Q: The target is a YCII-related domain-containing protein from Actinomycetes.

Target sequence: MPFFAVHYTYSEATVPGRDTHRPRHRAWLADQLTAGALVTSGPYTDGSGALLLFRAESAEELRALLADDPFAREQLIDAVRIDEWLPVLGAFTD

Starting nanobody, numbered sequentially along its chain: AVQLQASGGGFVQPGGSLRLSCAASGFTKPIYRMGWFRQAPGKEREFVSAIRINDGKTYYADSVKGRFTISRDNSKNTVYLQMNSLRAEDTATYYCAAMLIPVSVRADSFAYWGQGTQVTVSS

Predicted complex (target, then binder):
Amino acid sequence: MPFFAVHYTYSEATVPGRDTHRPRHRAWLADQLTAGALVTSGPYTDGSGALLLFRAESAEELRALLADDPFAREQLIDAVRIDEWLPVLGAFTD
Amino acid sequence: AVQLQASGGGFVQPGGSLRLSCAASGFTKPIYRMGWFRQAPGKEREFVSAIRINDGKTYYADSVKGRFTISRDNSKNTVYLQMNSLRAEDTATYYCAAMLIPVSVRADSFAYWGQGTQVTVSS
Repeated sequence: MPFFAVHYTYSEATVPGRDTHRPRHRAWLADQLTAGALVTSGPYTDGSGALLLFRAESAEELRALLADDPFAREQLIDAVRIDEWLPVLGAFTD
Repeated sequence: AVQLQASGGGFVQPGGSLRLSCAASGFTKPIYRMGWFRQAPGKEREFVSAIRINDGKTYYADSVKGRFTISRDNSKNTVYLQMNSLRAEDTATYYCAAMLIPVSVRADSFAYWGQGTQVTVSS
């Protein structure tokens, strides 16, 4: 099952909405982690976005899953980039 | 079931106008962006225009900018494409498409597609 690097881009305009919905967003992420779809995630420290590492059968399946993120449902994400990713060194290479 | 129903195509002379409509139904999640692609026989599908449903921000391919206007009616879950100053090269099947997350406006990023409506511009 391929890995995908998902990049969220945020703007300052969505800070209040993201603060309001962050508990539901984190609960959804925890569910994806427990289900084995999410590998790891975290915001960039300058607040500009987040990196989410997923496993999915395809980018199409992953786009459908990401539509359930409370941040996506509330339209609090300015852009999403999805790159199929291949681990070469370090974790996940065995 | 999720459905995008496109209509408004037809036959028109060069310089003429047409208005396309796309009605969305069956969506249980908010639509982020709706738009139009077109495909002429033997060519790849190309982006025409899109609109962000929440705030109405518009996107246009360079080839149609200034001639086409996209708009929305959120009360009817419908987007419109007003096509003015039509040219022979605008002849194509026009497809309505939708996405639920803010990915790029490439064809492979749209998860939902309508059947298409034919636009023919000929003397």

A: All structures and binding changes here are computed predictions, not measurements.

Q: The first candidate alters binder I31, whose backbone hydrogen-bonds to target Q75, and L100, which rests on target A67. It also replaces P102, which lies along target I77 to V80 and shares a backbone hydrogen bond with V80. Are I31→Q, L100→H and P102→L a gain-of-affinity combination?

A: No, predicted affinity falls sharply. The binder has no reliable modelled placement, so the loss cannot be traced to a particular contact.

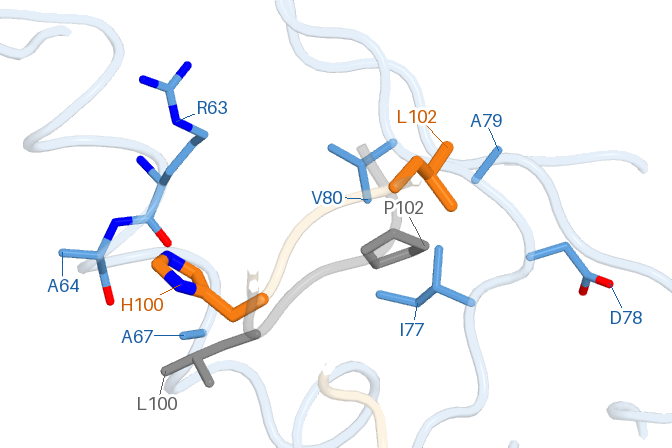
P102→L and L100→H overlaid on the earlier pose, with old side chains gray, new ones orange, and target residues including A67 and I77 to V80 blue. Throughout, dashed lines are the polar contacts of just the one model drawn; the discussion ignores those that don't recur across predictions.

Q: Binder K29 forms a salt bridge with target D68 and leans on A67 and R73. P30 grazes target R73 and Q75, while I101 sits against target R63, L66 and A67. Does the nanobody bind better with K29→Y, P30→T and I101→L?

A: No, it is predicted to bind far worse, with no dependable pose. Tyrosine cannot supply lysine's positive charge, which may contribute.

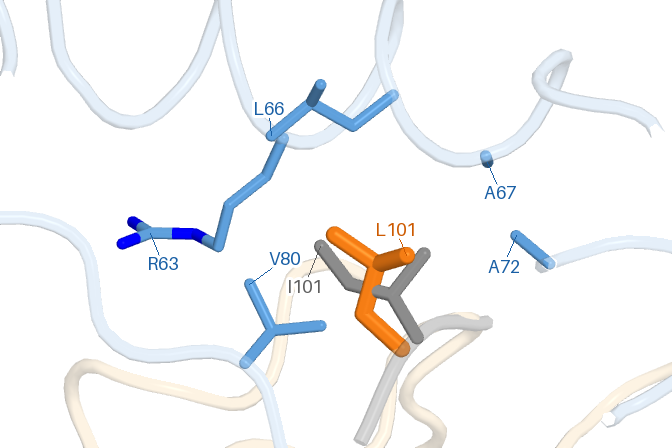
I101→L beside target R63, L66 and A67.

Q: Binder N54 brushes target Q75, and the backbone of D108 hydrogen-bonds to target R63. Do N54→V and D108→E, with P102→V at the V80 contact, reduce affinity?

A: Yes, computed affinity seems to drop steeply, and the placement is uncertain. Proline restrains the backbone, so valine might loosen the binder's CDR3 loop.

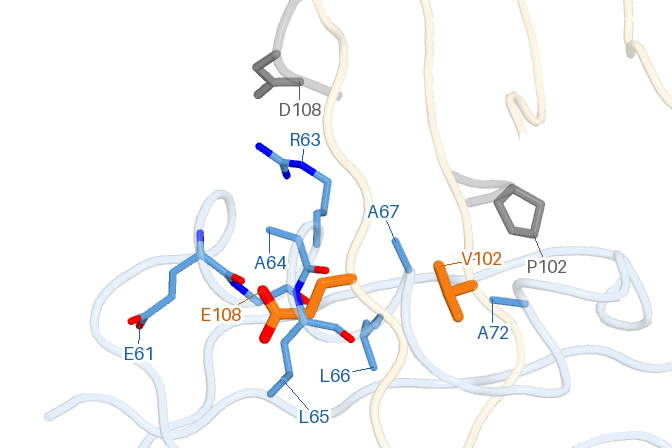
P102→V and D108→E overlaid on the earlier pose, with target E61 to A67 and A72.

Q: Binder V103 nestles against target R63 and V80. Say we combine V103→I with I31→V, at the backbone contact to target Q75. Gain, loss or no real change?

A: A large predicted loss. Adding or removing a single carbon looks conservative, and without a trustworthy pose the contacts offer no explanation.

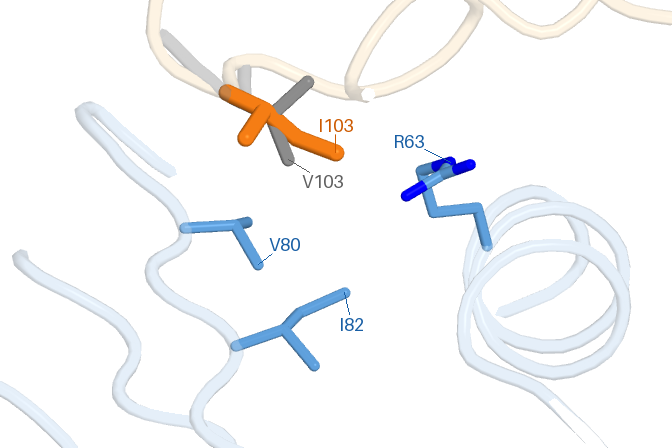
V103→I near target R63, V80 and I82.

Q: Does a candidate with only P102→V and D108→E, at the contacts to target V80 and R63, bind more tightly than the working design?

A: No, much less tightly in the prediction, with no settled placement. The pair is damaging even without N54→V, though either member could be responsible.

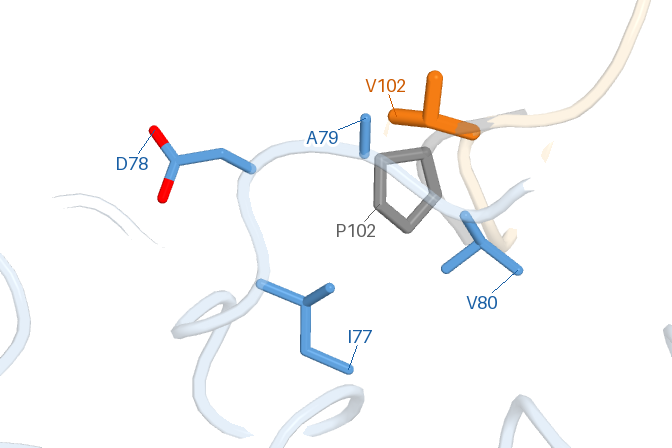
P102→V overlaid on the earlier pose beside target I77 to V80.

Q: Binder Y32 skims target Q75 and D78, while K29 pairs with target D68. Do K29→I and Y32→W raise affinity?

A: No, they lower predicted affinity, though less severely than the preceding mutations. The new contacts are unresolved, but losing the salt bridge is a plausible cost.

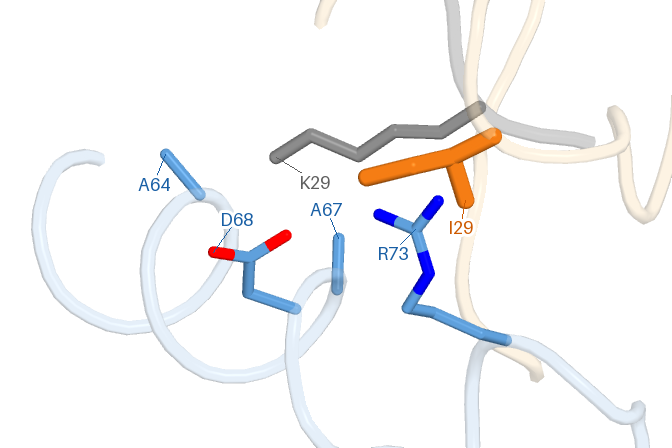
K29→I near target A67, D68 and R73.

Q: Binder I101 meets the target helix, P102 meets its strand, and S109 just reaches target R63. Is binding better with I101→T, P102→S and S109→D?

A: No, it is modelled as far worse, without a clear docking position. Two small polar side chains probably cover this surface poorly compared with the nonpolar ones they replace.

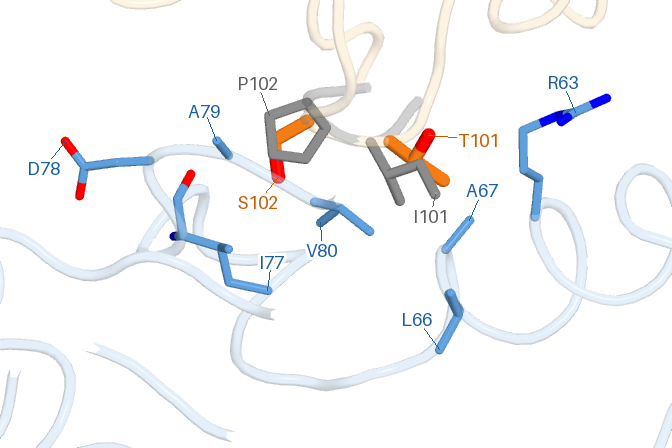
P102→S and I101→T overlaid on the earlier pose, with target R63, L66, A67 and I77 to V80.

Q: Do K29→V and S109→I, replacing the binder's partner for target D68 and its light contact with target R63, reduce affinity?

A: Yes, predicted affinity seems to fall greatly, and no pose is convincing. Neither new side chain can hydrogen-bond to those charged residues, which may matter.

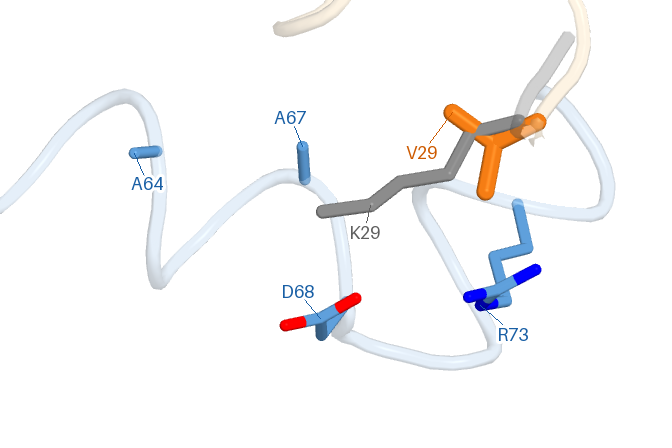
K29→V overlaid on the earlier pose near target A67, D68 and R73.

Q: Binder P30 and I31 lie by target Q75, and I101 rests on the target helix. Say we introduce P30→L, I31→N and I101→W. Gain, loss or no real change?

A: A large computed loss, so the starting sequence remains the working design. Tryptophan may be too bulky against the helix, but the placement is too uncertain to tell.

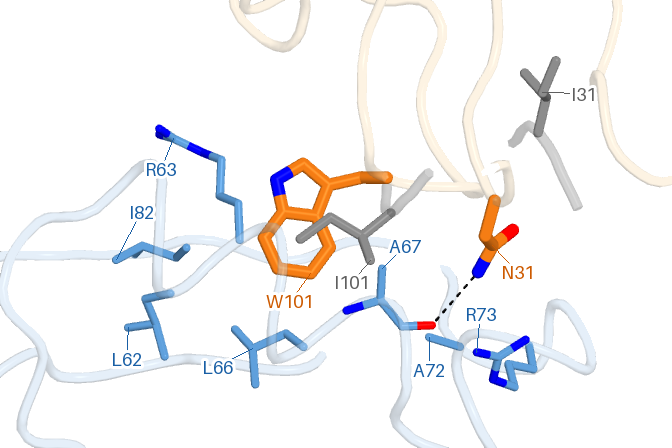
I101→W and I31→N with target residues including R63, L66, A67 and R73.

Q: Binder K57 has no lasting target contact, and S109 only grazes target R63. Does the K57→S, S109→N candidate bind more tightly?

A: Yes, it is predicted to bind much more tightly and becomes the working design. N109 hydrogen-bonds to target R63, probably because its amide reaches farther than serine's hydroxyl. S57 makes no steady contact either, although removing a positive charge could help indirectly.

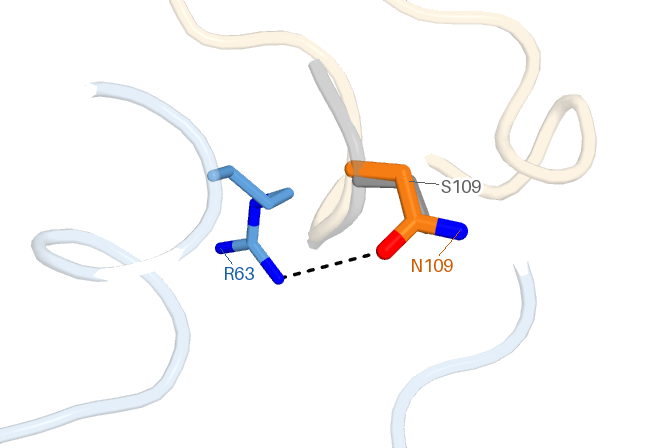
S109→N beside target R63.

Q: Binder P30 brushes target R73 and Q75, I101 rests on target R63, L66 and A67, and A111 has no regular partner. Are P30→D, I101→L and A111→D a gain-of-affinity set?

A: Yes, predicted affinity improves, and all three carry forward. D111 forms a salt bridge with target R63, which may outweigh both its proximity to negatively charged target E60 and the loss of binder I31's backbone bond to Q75. L101 keeps the helix contacts, while D30 only skims target Q75. I101→L also belongs to an earlier losing combination, so a group's result need not describe each member.

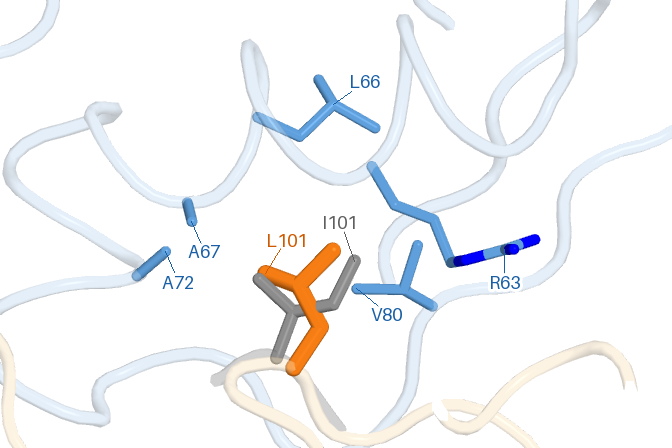
I101→L among target R63, L66, A67, A72 and V80.

Q: Binder P102 covers target I77 to V80, and N109 hydrogen-bonds to target R63. Does the nanobody bind better with P102→A and N109→D?

A: No, predicted binding is far worse. A102 keeps the backbone bond to target V80 but loses proline's packing. D109 gains a salt bridge with target R63, and binder L101 now reaches V80. The lost packing seems the likelier cause, although another acid near binder D108 and D111 could also be costly.

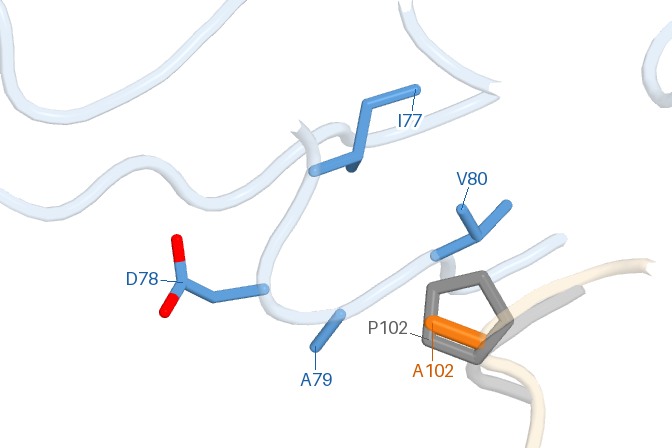
P102→A beside target I77 to V80.

Q: Binder L101 lies on the target helix, while N109 and D111 hold target R63 by a hydrogen bond and a salt bridge. Do L101→I, N109→S and D111→H reduce affinity?

A: Yes, modelled affinity seems to decrease sharply. I101 touches the same residues as leucine, but S109 scarcely meets R63 and H111 merely rests against it. Losing both polar links to that arginine probably explains the drop.

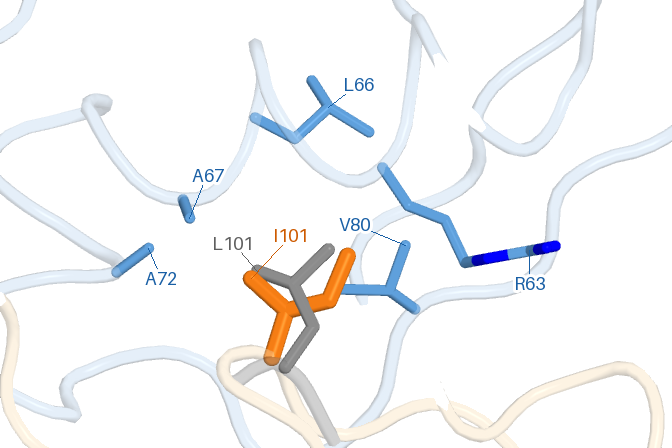
L101→I near target R63, L66 and A67.

Q: Binder Y32 now presses against target Q75, and P102 still lines the target strand. Say we make Y32→R and P102→V. Gain, loss or no real change?

A: A large predicted loss, with no reliable pose. Every replacement of P102 so far accompanies a steep decline, suggesting its ring matters, though it never changes alone.

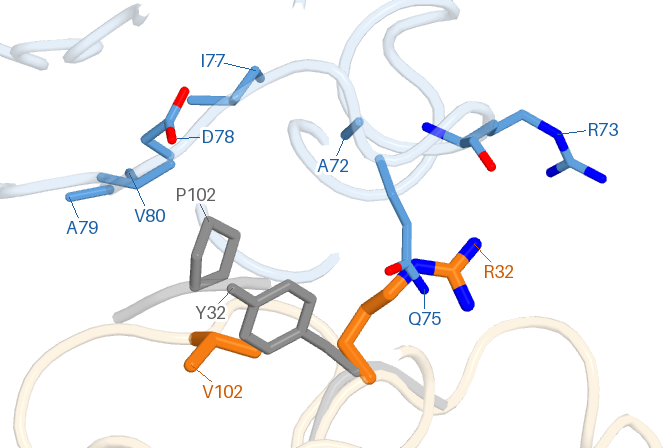
P102→V and Y32→R overlaid on the earlier pose, with target R73, Q75 and I77 to V80.

Q: In the working design, N54 hydrogen-bonds to target Q75, and S104 has no consistent contact. Does the N54→L, S104→E candidate bind more tightly?

A: Yes, tighter binding is predicted, and both mutations are kept. L54 lies against target Q75, while E104 lightly touches target V80. Covering glutamine with a nonpolar side chain may be worth more than the former hydrogen bond, but the two mutations' effects cannot be separated.

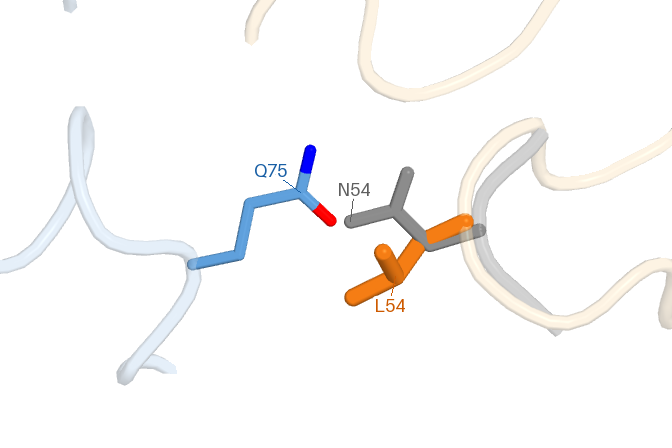
N54→L beside target Q75.

Q: Binder Y32 and L54 both rest on target Q75. Are Y32→F and L54→V a gain-of-affinity pair?

A: No, they reduce predicted affinity and are not kept. V54 still contacts Q75, but F32 hardly does, and binder R52 loses its hydrogen bond to it. Tyrosine's hydroxyl or leucine's extra length may help hold this cluster together.

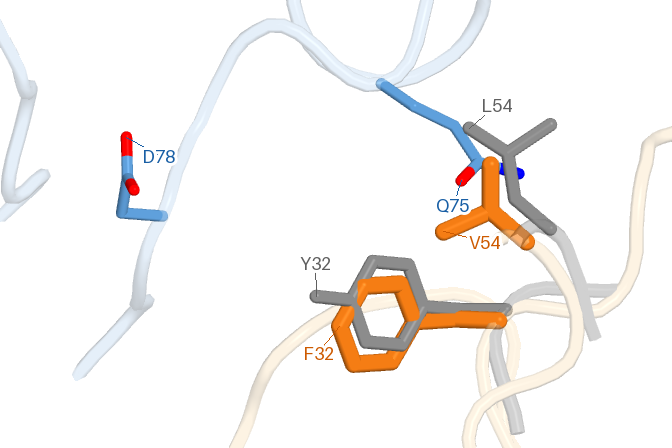
Y32→F and L54→V with target Q75 and D78.

Q: Which design comes out best overall?

A: The one carrying P30→D, N54→L, K57→S, I101→L, S104→E, S109→N and A111→D. It has a confidently modelled interface and is predicted to bind far better than the start.

Its sequence: AVQLQASGGGFVQPGGSLRLSCAASGFTKDIYRMGWFRQAPGKEREFVSAIRILDGSTYYADSVKGRFTISRDNSKNTVYLQMNSLRAEDTATYYCAAMLLPVEVRADNFDYWGQGTQVTVSS

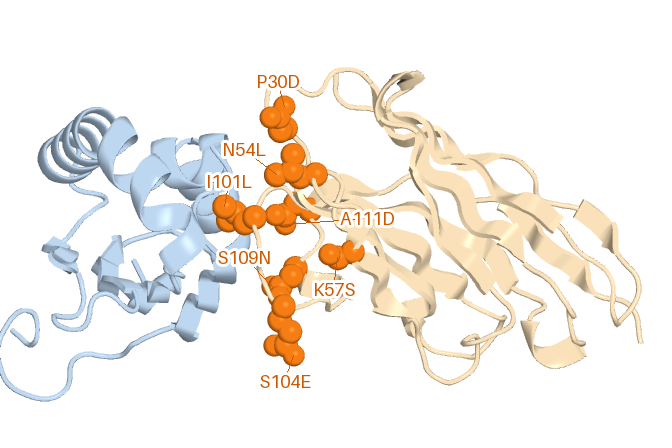
The whole final complex, with the target pale blue, the binder pale orange and side chains that differ from the start as orange spheres.

Q: What does this target want from a binder?

A: The predictions favor a nonpolar CDR3 core: binder L100 and L101 on the target helix around A67, V103 between target R63 and V80, and P102 packed along the target strand with a backbone bond to V80.

Around that core, they favor polar partners for target R63, supplied by the binder's D108 backbone, an amide at 109 and an acid at 111. Target D68 pairs with the positive charge of binder K29. Target Q75 is covered by binder Y32 and L54 and hydrogen-bonded by R52.

They disfavor combinations that replace binder P102 or K29, put threonine or tryptophan at 101, strip polar partners from target R63, or trim the side chains around target Q75. Even the mild I31→V and V103→I pair fares badly. Because every candidate changes several residues, each single-position preference remains an inference.